The target was the small ribosomal subunit protein uS10c, a chloroplast ribosomal protein; the sequence used may be only one domain of it. The binder was an antibody Fv, a heavy and a light variable domain.

Target sequence: MKIRLQIKAYDYRLMNQVCDKICSIVTLTNANLKGPVPLPTRRKIYCVLRSPHVNKDAREHFEIKTYKRLIDIQNSSLQTIDSLKQLNLPAGIDLCVNFI

Starting design, heavy then light chain: VH: EVQLQESGPSLVKPSQTLSLTCSVTGDSITNDYWSWIRKFPGNKLEYMGYIDLEGDTDYHPSLKSRISITRDTSKNQYYLQLNSVTTEDTATYYCASMLNLVWGAGTTVTVSS VL: DIVLTQSPATLSVTPGDSVSLSCRASQSVSSYLHWYQQKSHESPRLLIKYASTRVSGIPSRFSGSGSGTDFTLSINSVETEDFGMYFCQQTYSDHWTFGGGTKLEIK

This is the structural model for those sequences.
């Protein structure tokens, strides 16, 4: 059974923690791991003026990064699936699961 | 099994655009992530960027202003374009699968007048 | 970017010797460290994936160990076909990086 996981996070360290947990589960249940592969990071830059009466050179920029990673799991077992279902995801993680 | 083969010119003049093709067999190009990697004289390897399942790309910041990676799913090929090359772009160029960690044989490109 | 430092740069050995090649990362890459062999004019050949998992078809004399920042590729009883370049690769970060390589050559 092949499973494709897409993981989104705003925090790089949190992303790595979750990926490490998933990889540990895959290894312990003798499934085959492919990835994690970084997907294109979404970066949105917002350009705002601090005040309408301020010089144009007083602009501020905000950047929001959404980190994404892909993991494929091959030869997954019922134990692999059950362990992944019981995985406690911290706040700030979005996990998308596709069976393929 | 997945196999990759690079093709393109072996000599490119400075300021021109380097264009390479990677032909993929043994899997559909839509089932993996496909990267370009180059090896400079002196054996230093540099990751250049990739194209994902949906055709979206990500590039190493050092190359972002002049690199383009595209694909043609009907031909099962993906492509590298590197604009405004200099002699420092002389390298062996490899295409590679990101999920399977399989590389092509590589093609050597010399940038010289 | 994460720097991978391989040592030694060159290993001169006699067939039958056992050797260890080191790869050190500038920050933790967890277990996302892979080892390749590359002979002249050939594509890189993946030997070990995810620090310690030997790829199917790779002889059992090859093994990998380590996690975090310190990784080792071991070759037990080197054979004449093993001479060539070995390099490590990390896939932990958004930008892949590679070690400078260790050349394994006949003494």
């Amino acid at each position: 059974m092949k499973i494709r996981l897409q993981i989104k996070a705003y925090d790089y360290r949190l992303m790595n923690q979750v990926c490490d947990k998933i990889c540990s589960i895959v290894t312990l249940t003798n499934a085959n791991l492919k990835g994690p592969v970084p997907l294109p990071t979404r970066r949105k830059i917002y350009c705002v003026l601090r005040s309408p009466h301020v010089n144009k050179d007083a602009r501020e920029h905000f950047e929001i990064k959404t980190y994404k990673r892909l993991i494929d799991i091959q030869n997954s077992s019922l134990q692999t699936i059950d362990s992944l279902k019981q995985l406690n995801l911290p706040a700030g993680i979005d996990l998308c699961v596709n069976f393929i | 099994e997945v196999q990759l083969q690079e093709s393109g010119p072996s000599l490119v003049k400075p300021s021109q655009t380097l264009s390479l093709t990677c032909s993929v067999t043994g899997d559909s190009i839509t089932n993996d992530y496909w990267s370009w990697i180059r090896k400079f004289p002196g054996n230093k390897l540099e990751y250049m960027g990739y194209i994902d399942l949906e055709g979206d790309t990500d590039y190493h910041p050092s190359l972002k202003s002049r690199i383009s990676i595209t694909r043609d799913t009907s031909k099962n090929q993906y492509y590298l374009q590197l604009n405004s090359v200099t002699t420092e772009d002389t390298a062996t160029y490899y295409c590679a699968s990101m999920l399977n960690l399989v590389w092509g044989a590589g093609t050597t490109v010399t940038v010289s007048s | 970017d994460i720097v991978l430092t391989q040592s030694p740069a060159t290993l001169s050995v006699t067939p039958g010797d056992s050797v260890s090649l080191s790869c050190r990362a500038s920050q933790s890459v967890s277990s996302y460290l892979h080892w390749y062999q590359q002979k002249s004019h050939e594509s890189p050949r993946l030997l070990i994936k995810y620090a310690s998992t030997r790829v199917s078809g790779i002889p059992s004399r090859f093994s990998g160990s380590g996690s975090g920042t310190d990784f080792t590729l071991s070759i037990n009883s080197v054979e004449t076909e093993d001479f060539g370049m070995y390099f490590c690769q990390q896939t932990y970060s958004d930008h892949w990086t590679f070690g400078g390589g260790t050349k394994l050559e006949i003494k």

Residues are numbered sequentially along each chain shown, not by an antibody scheme. Every structure and every ranking below was computed; none of it was measured at the bench.

The site joined three kinds of surface. A loop from Gly35 to Pro40, with Arg42 just beyond, offered mostly greasy residues: Val37, Leu39 and several prolines. Strand residues beside it mixed charge (Arg4, Lys34, Arg69, Asp72) with the hydrophobic Leu33 and Leu70. A helix presented Tyr12, Asn16, Asp20 and Cys23.

In the starting model, the heavy chain covered the loop and strands. Heavy Tyr33, Met98 and Leu99 packed around target Val37, while heavy Tyr50 lay on Leu39 and Pro40 and hydrogen-bonded to the loop's backbone. The light chain reached the helix through Ser30, Tyr32 and Tyr92, and light Tyr50 sat against Leu33, Gly35 and Pro36. This design was the first incumbent.

## Mutant 1: light Y50L and light Y92F

This mutant changed two light-chain tyrosines, one in CDR-L2 and one in CDR-L3. Predicted affinity was essentially unchanged, and the starting design remained the incumbent. Light Tyr50 had hydrogen-bonded to the backbone of target Gly35; Leu50 kept only packing on Pro36. Light Phe92 lost the hydrogen bond to Asn16 and packed on Tyr12 instead, while its backbone still bonded to Arg69. The new greasy contacts may have offset the lost polar ones.

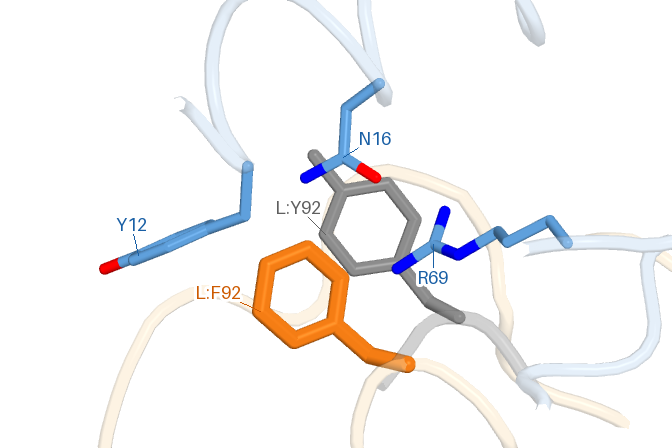
Close-up of light Y92F, with the old side chain gray, the new one orange, and target Tyr12, Asn16 and Arg69 blue. Each close-up shows one of several predicted models, with close polar atoms joined by dashes; some don't hold up in repeat predictions, and the text doesn't count them.

## Mutant 2: heavy L99Q

Here a single mutation in CDR-H3 replaced leucine with glutamine. The modelled interaction became far weaker, so the incumbent stayed. Leu99 had packed on target Lys34, Val37, Leu70 and Asp72, at the centre of the heavy chain's footprint. The model could not place Gln99 reliably. A likely reason is that a polar side chain is a poor substitute for a greasy one beside Val37 and Leu70.

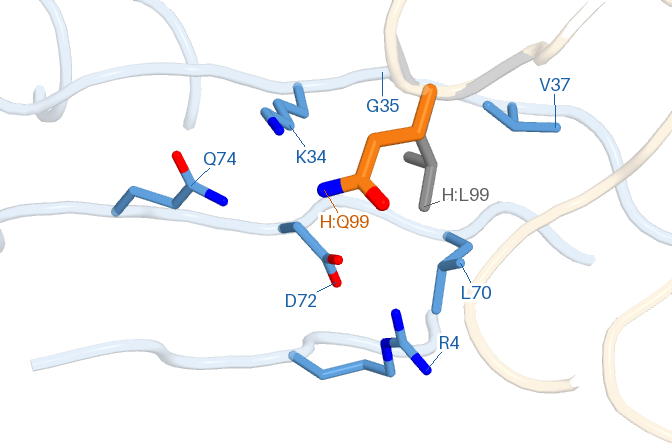
Close-up of heavy L99Q, the mutant laid onto the earlier design's pose, with target Lys34, Val37, Leu70 and Asp72 among the residues drawn.

## Mutant 3: heavy Y50D and light D94E

One mutation fell in CDR-H2 and the other in CDR-L3. The pair was expected to reduce affinity, and the incumbent was kept. Heavy Tyr50 had packed on target Leu39 and Pro40 and bonded to the backbone of Pro38 and Leu39. Light Asp94 had made only marginal contact with Tyr12, Pro38 and Thr41. Neither replacement was positioned with confidence. Losing the large aromatic ring at heavy 50 could explain the drop, but the pair was never separated.

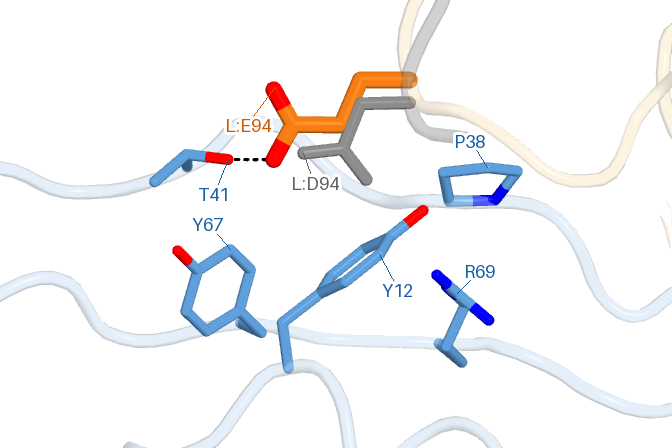
Close-up of light D94E, with target Tyr12, Pro38, Thr41, Tyr67 and Arg69 drawn.

## Mutant 4: heavy N100D

This CDR-H3 mutation swapped a neutral side chain for an acidic one of similar size. By the predicted score it was level with the incumbent, which did not change. Asn100 had hydrogen-bonded to target Lys34 and packed on it; Asp100 kept the packing and formed a salt bridge to the same lysine. One polar contact seems to have been traded for another, with no predicted gain from the added charge.

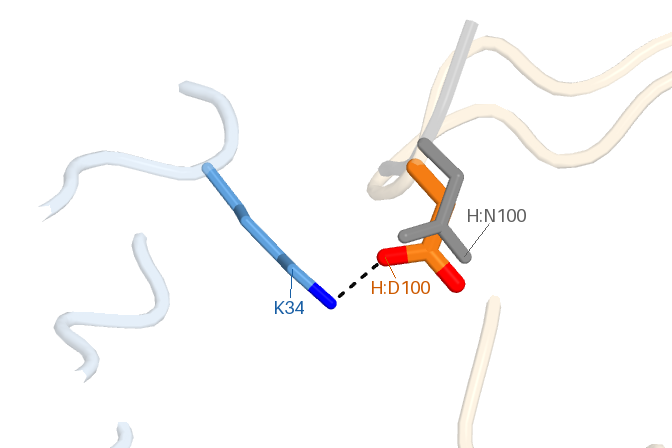
Close-up of heavy N100D, with target Lys34 drawn.

## Mutant 5: heavy N31S and light Y92R

The mutations lay in CDR-H1 and CDR-L3. Predicted affinity was higher, and this mutant became the new incumbent. Heavy Ser31 kept the backbone hydrogen bond to target Arg4 that Asn31 had made. Light Arg92 gave up the tyrosine's hydrogen bonds to Asn16 and Arg69 but still packed on Asn16 and gained a salt bridge to Asp20. Light Asp94 also paired with Arg69. The new charge pairs are a plausible source of the gain, though the two mutations were not tested apart.

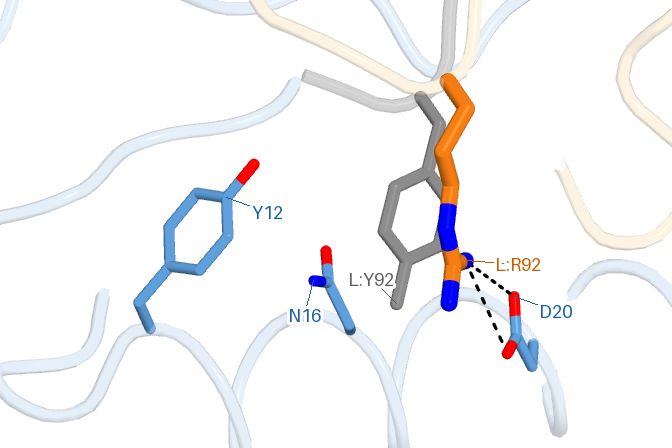
Close-up of light Y92R, with target Tyr12, Asn16 and Asp20 drawn.

## Mutant 6: light R92Y and light S93E

This mutant put tyrosine back at light 92 and placed glutamate beside it. The result was far inferior by the predicted score, and the incumbent held. Tyr92 recovered its hydrogen bonds to target Asn16 and Arg69 and packed on Tyr12, but the salt bridge to Asp20 was gone. Glu93 only grazed Tyr12 and Pro38. Losing that charge pair may have contributed; how much Glu93 added cannot be told.

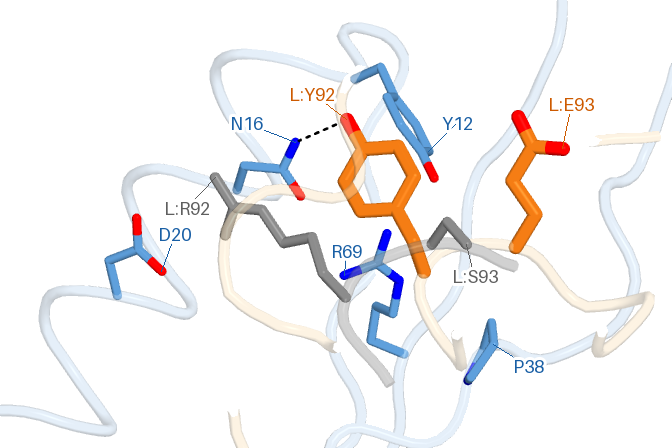
Close-up of light R92Y and S93E, with target Tyr12, Asn16, Asp20, Pro38 and Arg69 drawn.

## Mutant 7: light R92H

Histidine alone replaced the CDR-L3 arginine. The modelled interaction weakened, leaving the incumbent in place. Arg92 had packed on target Asn16 and paired with Asp20; His92 turned to Tyr12, packing on it and hydrogen-bonding to it. Light Asp94 also exchanged its salt bridge with Arg69 for a hydrogen bond to Thr41. The loss of two charge pairs is a reasonable, if partial, explanation.

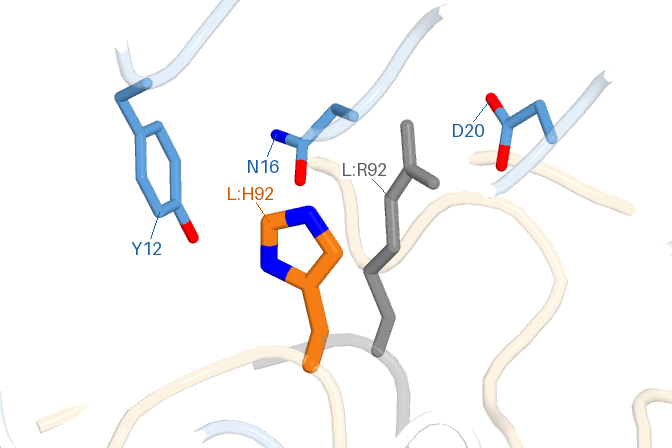
Close-up of light R92H, with target Tyr12, Asn16 and Asp20 drawn.

## Mutant 8: heavy Y33P

A proline took the place of a CDR-H1 tyrosine. This was expected to enhance affinity, and the mutant became the incumbent. Tyr33 had packed on target Val37, Leu39 and Leu70; the smaller Pro33 kept Val37 and Leu70. Next to it, heavy Asp32 now formed a salt bridge with Arg4, although it also sat near the like-charged Asp72. The new pairing with Arg4 may have outweighed the lost packing.

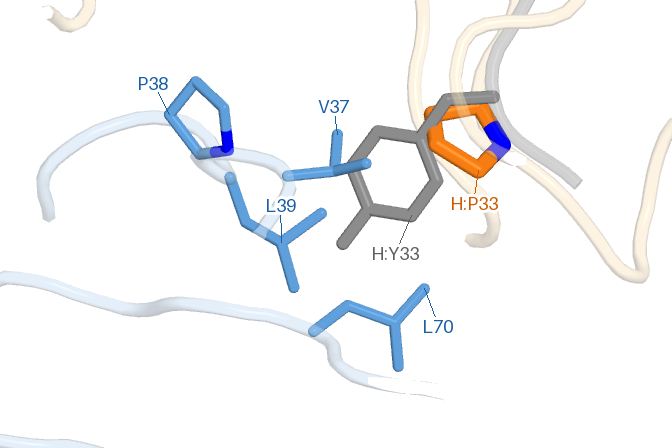
Close-up of heavy Y33P, with target Val37, Pro38, Leu39 and Leu70 drawn.

## Mutant 9: light Y32G and light R92H

This mutant removed the CDR-L1 side chain at light 32 and repeated histidine at light 92. Predicted affinity was lower, and the incumbent remained. Tyr32 had hydrogen-bonded to target Asp20 and packed on Asp20, Cys23 and Pro36; Gly32 held no lasting contact. His92 made only slight contact where Arg92 had paired with Asp20. Since histidine had already scored worse alone, the cost of glycine remained unclear.

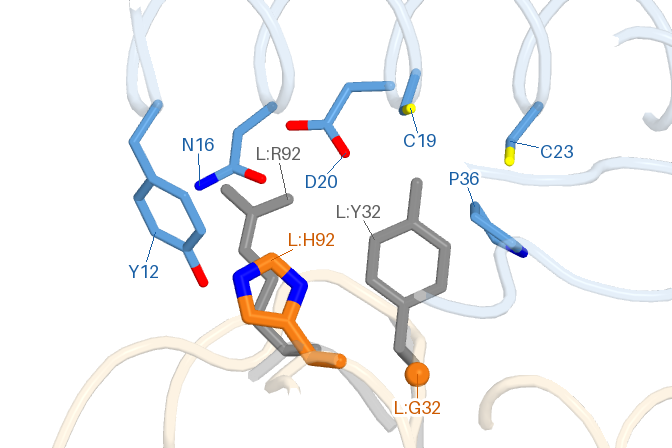
Close-up of light Y32G and R92H, with target Tyr12, Asn16, Cys19, Asp20, Cys23 and Pro36 drawn.

## Mutant 10: heavy S31R and light R92Q

One mutation added a positive charge in CDR-H1 and the other removed one from CDR-L3. The prediction barely moved, so the incumbent was retained. Heavy Arg31 made the same backbone hydrogen bond to target Arg4 as Ser31. Light Gln92 lost the salt bridge to Asp20 and only brushed Tyr12 and Asn16, and light Asp94 let go of Arg69. The contacts do not explain why these losses cost nothing.

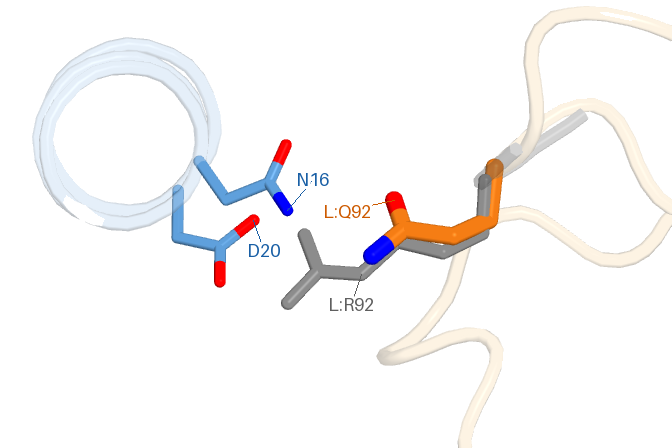
Close-up of light R92Q, with target Asn16 and Asp20 drawn.

## Mutant 11: heavy T57F and heavy M98I

Both mutations were in the heavy chain, in CDR-H2 and CDR-H3. The mutant tied with the incumbent in predicted affinity and was not carried forward. Phe57 made no more of target Pro40 than Thr57 had, staying at its margin. Ile98 packed on Val37 just as Met98 did, which suits one greasy side chain replacing another.

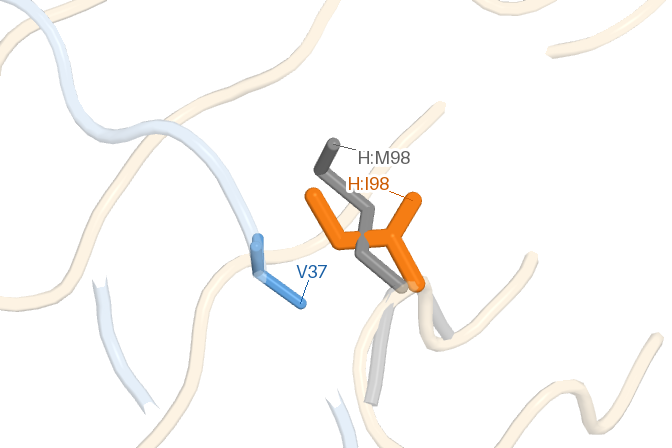
Close-up of heavy M98I, with target Val37 drawn.

## Mutant 12: heavy N100R and light Y50T

This mutant paired a CDR-H3 arginine with a smaller CDR-L2 side chain. Its modelled interaction was neither stronger nor weaker overall, and the incumbent stood. Heavy Asn100 had bonded to target Lys34, whereas Arg100 placed a like charge near it. Light Tyr50 had packed on Leu33 and Gly35 and bonded to Gly35's backbone; Thr50 just touched Leu33. Both changes look unfavorable on paper, and the contacts do not show what compensated.

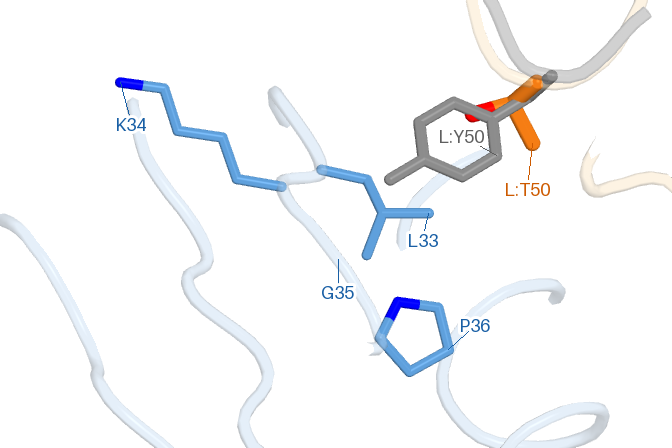
Close-up of light Y50T, with target Leu33, Lys34, Gly35 and Pro36 drawn.

## Mutant 13: light R92K and light D94I

Two nearby CDR-L3 residues changed together. The score predicted no real difference, and the incumbent was unchanged. Lys92 kept the positive charge but lost the salt bridge to target Asp20, only skimming Asn16 and Pro38. Ile94 still packed on Pro38 but could not pair with Arg69 as Asp94 had. Again, the lost charge pairs carried no visible predicted penalty, and the contacts do not say why.

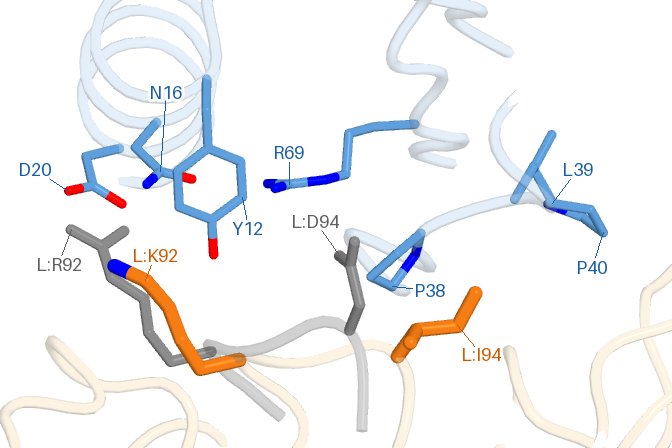
Close-up of light R92K and D94I, with target Tyr12, Asn16, Asp20, Pro38 and Arg69 among the residues drawn.

## Mutant 14: heavy L99I and light S30Y

Isoleucine replaced leucine in CDR-H3, and tyrosine replaced serine in CDR-L1. Predicted affinity stayed about where it was, as did the incumbent. Ile99 packed on the same four target residues as Leu99: Lys34, Val37, Leu70 and Asp72. Its similar size and greasiness probably account for that. Light Tyr30 packed on Asp20, which Ser30 had hardly reached, without a visible predicted benefit.

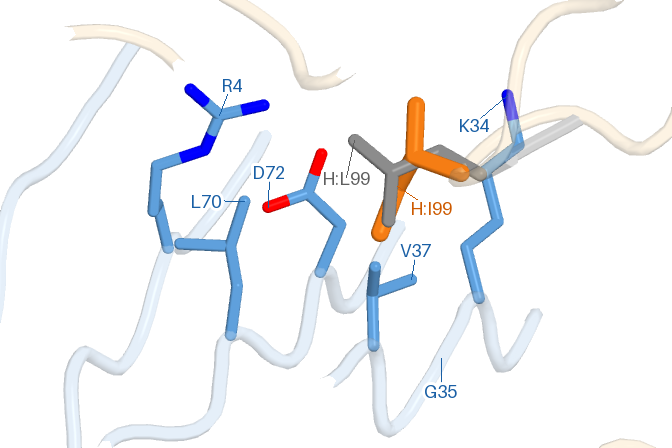
Close-up of heavy L99I, with target Lys34, Val37, Leu70 and Asp72 among the residues drawn.

## Mutant 15: heavy L101K and light Y32F

This mutant joined a CDR-H3 lysine to a CDR-L1 phenylalanine. It was superior by the predicted score and became the incumbent. Heavy residue 101 had no lasting target contact before or after. Light Phe32 gave up Tyr32's hydrogen bond to target Asp20 but still packed on Cys23 and Pro36. Elsewhere, heavy Pro33 regained Leu39 and light Trp96 packed on Val37. Phenylalanine may suit the greasy part of this patch, but the gain belongs to the pair.

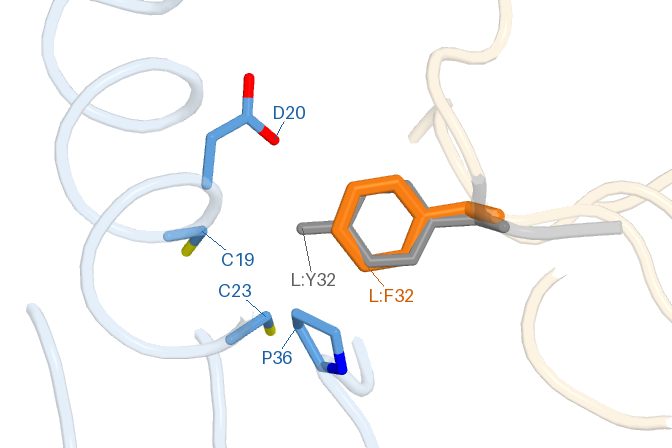
Close-up of light Y32F, with target Cys19, Asp20, Cys23 and Pro36 drawn.

## Mutant 16: heavy N100F

An aromatic side chain replaced asparagine in CDR-H3. The predicted outcome was a draw, and the incumbent was kept. Asn100 had hydrogen-bonded to target Lys34; Phe100 packed on that lysine instead. Heavy Asp56 lost its salt bridge with Arg42. The new packing may have balanced the lost polar contacts.

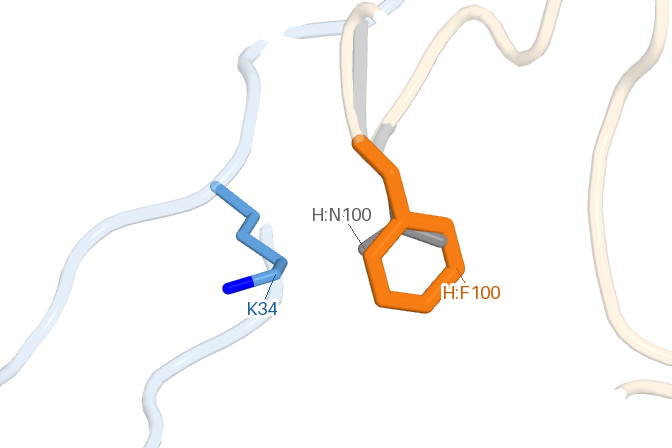
Close-up of heavy N100F, with target Lys34 drawn.

## The final design and what this target wants

The overall best was mutant 15, which carried heavy N31S, Y33P and L101K with light Y32F and Y92R. It was predicted to bind far better than the starting design.

Final design, heavy then light chain: VH: EVQLQESGPSLVKPSQTLSLTCSVTGDSITSDPWSWIRKFPGNKLEYMGYIDLEGDTDYHPSLKSRISITRDTSKNQYYLQLNSVTTEDTATYYCASMLNKVWGAGTTVTVSS VL: DIVLTQSPATLSVTPGDSVSLSCRASQSVSSFLHWYQQKSHESPRLLIKYASTRVSGIPSRFSGSGSGTDFTLSINSVETEDFGMYFCQQTRSDHWTFGGGTKLEIK

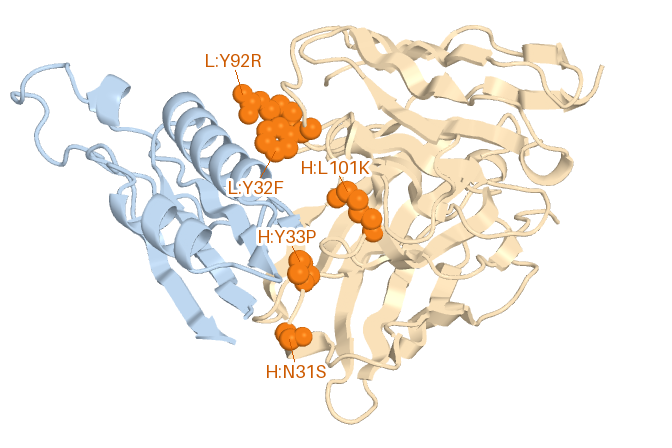
The whole final complex, target pale blue and binder pale orange, with side chains that differ from the start as orange spheres.

The predictions favored a greasy heavy-chain centre over target Val37 and Leu70. Heavy 99 was the clearest case: glutamine alone was far worse, while isoleucine, tested with another mutation, held level with leucine. Heavy 98 accepted methionine or isoleucine, the latter also in a pair. At heavy 33, proline alone outscored tyrosine. Heavy Tyr50 is worth keeping for its contacts along Pro38 to Pro40, since aspartate there came with a loss, though in a pair.

On the light chain, an aromatic residue at 32 suited Cys23 and Pro36. Phenylalanine arrived in a winning pair, and glycine in a losing one. Arginine at light 92 could pair with Asp20 and was favored over histidine, but glutamine and lysine drew level in pairs, so that salt bridge looked helpful rather than essential. Light 94 stayed unsettled: the salt bridge from aspartate to Arg69 could be lost without a predicted cost.

Other positions were forgiving. Heavy 100 tolerated aspartate and phenylalanine alone, and arginine in a pair. Light 50 tolerated leucine and threonine in pairs. Heavy 31 bonded to Arg4 through its backbone whether it was asparagine, serine or arginine.

The predictions advise most firmly against a polar side chain at heavy 99 and, less strongly, against histidine at light 92. Glutamate at light 93 and aspartate at heavy 50 also deserve caution, although neither was tested alone.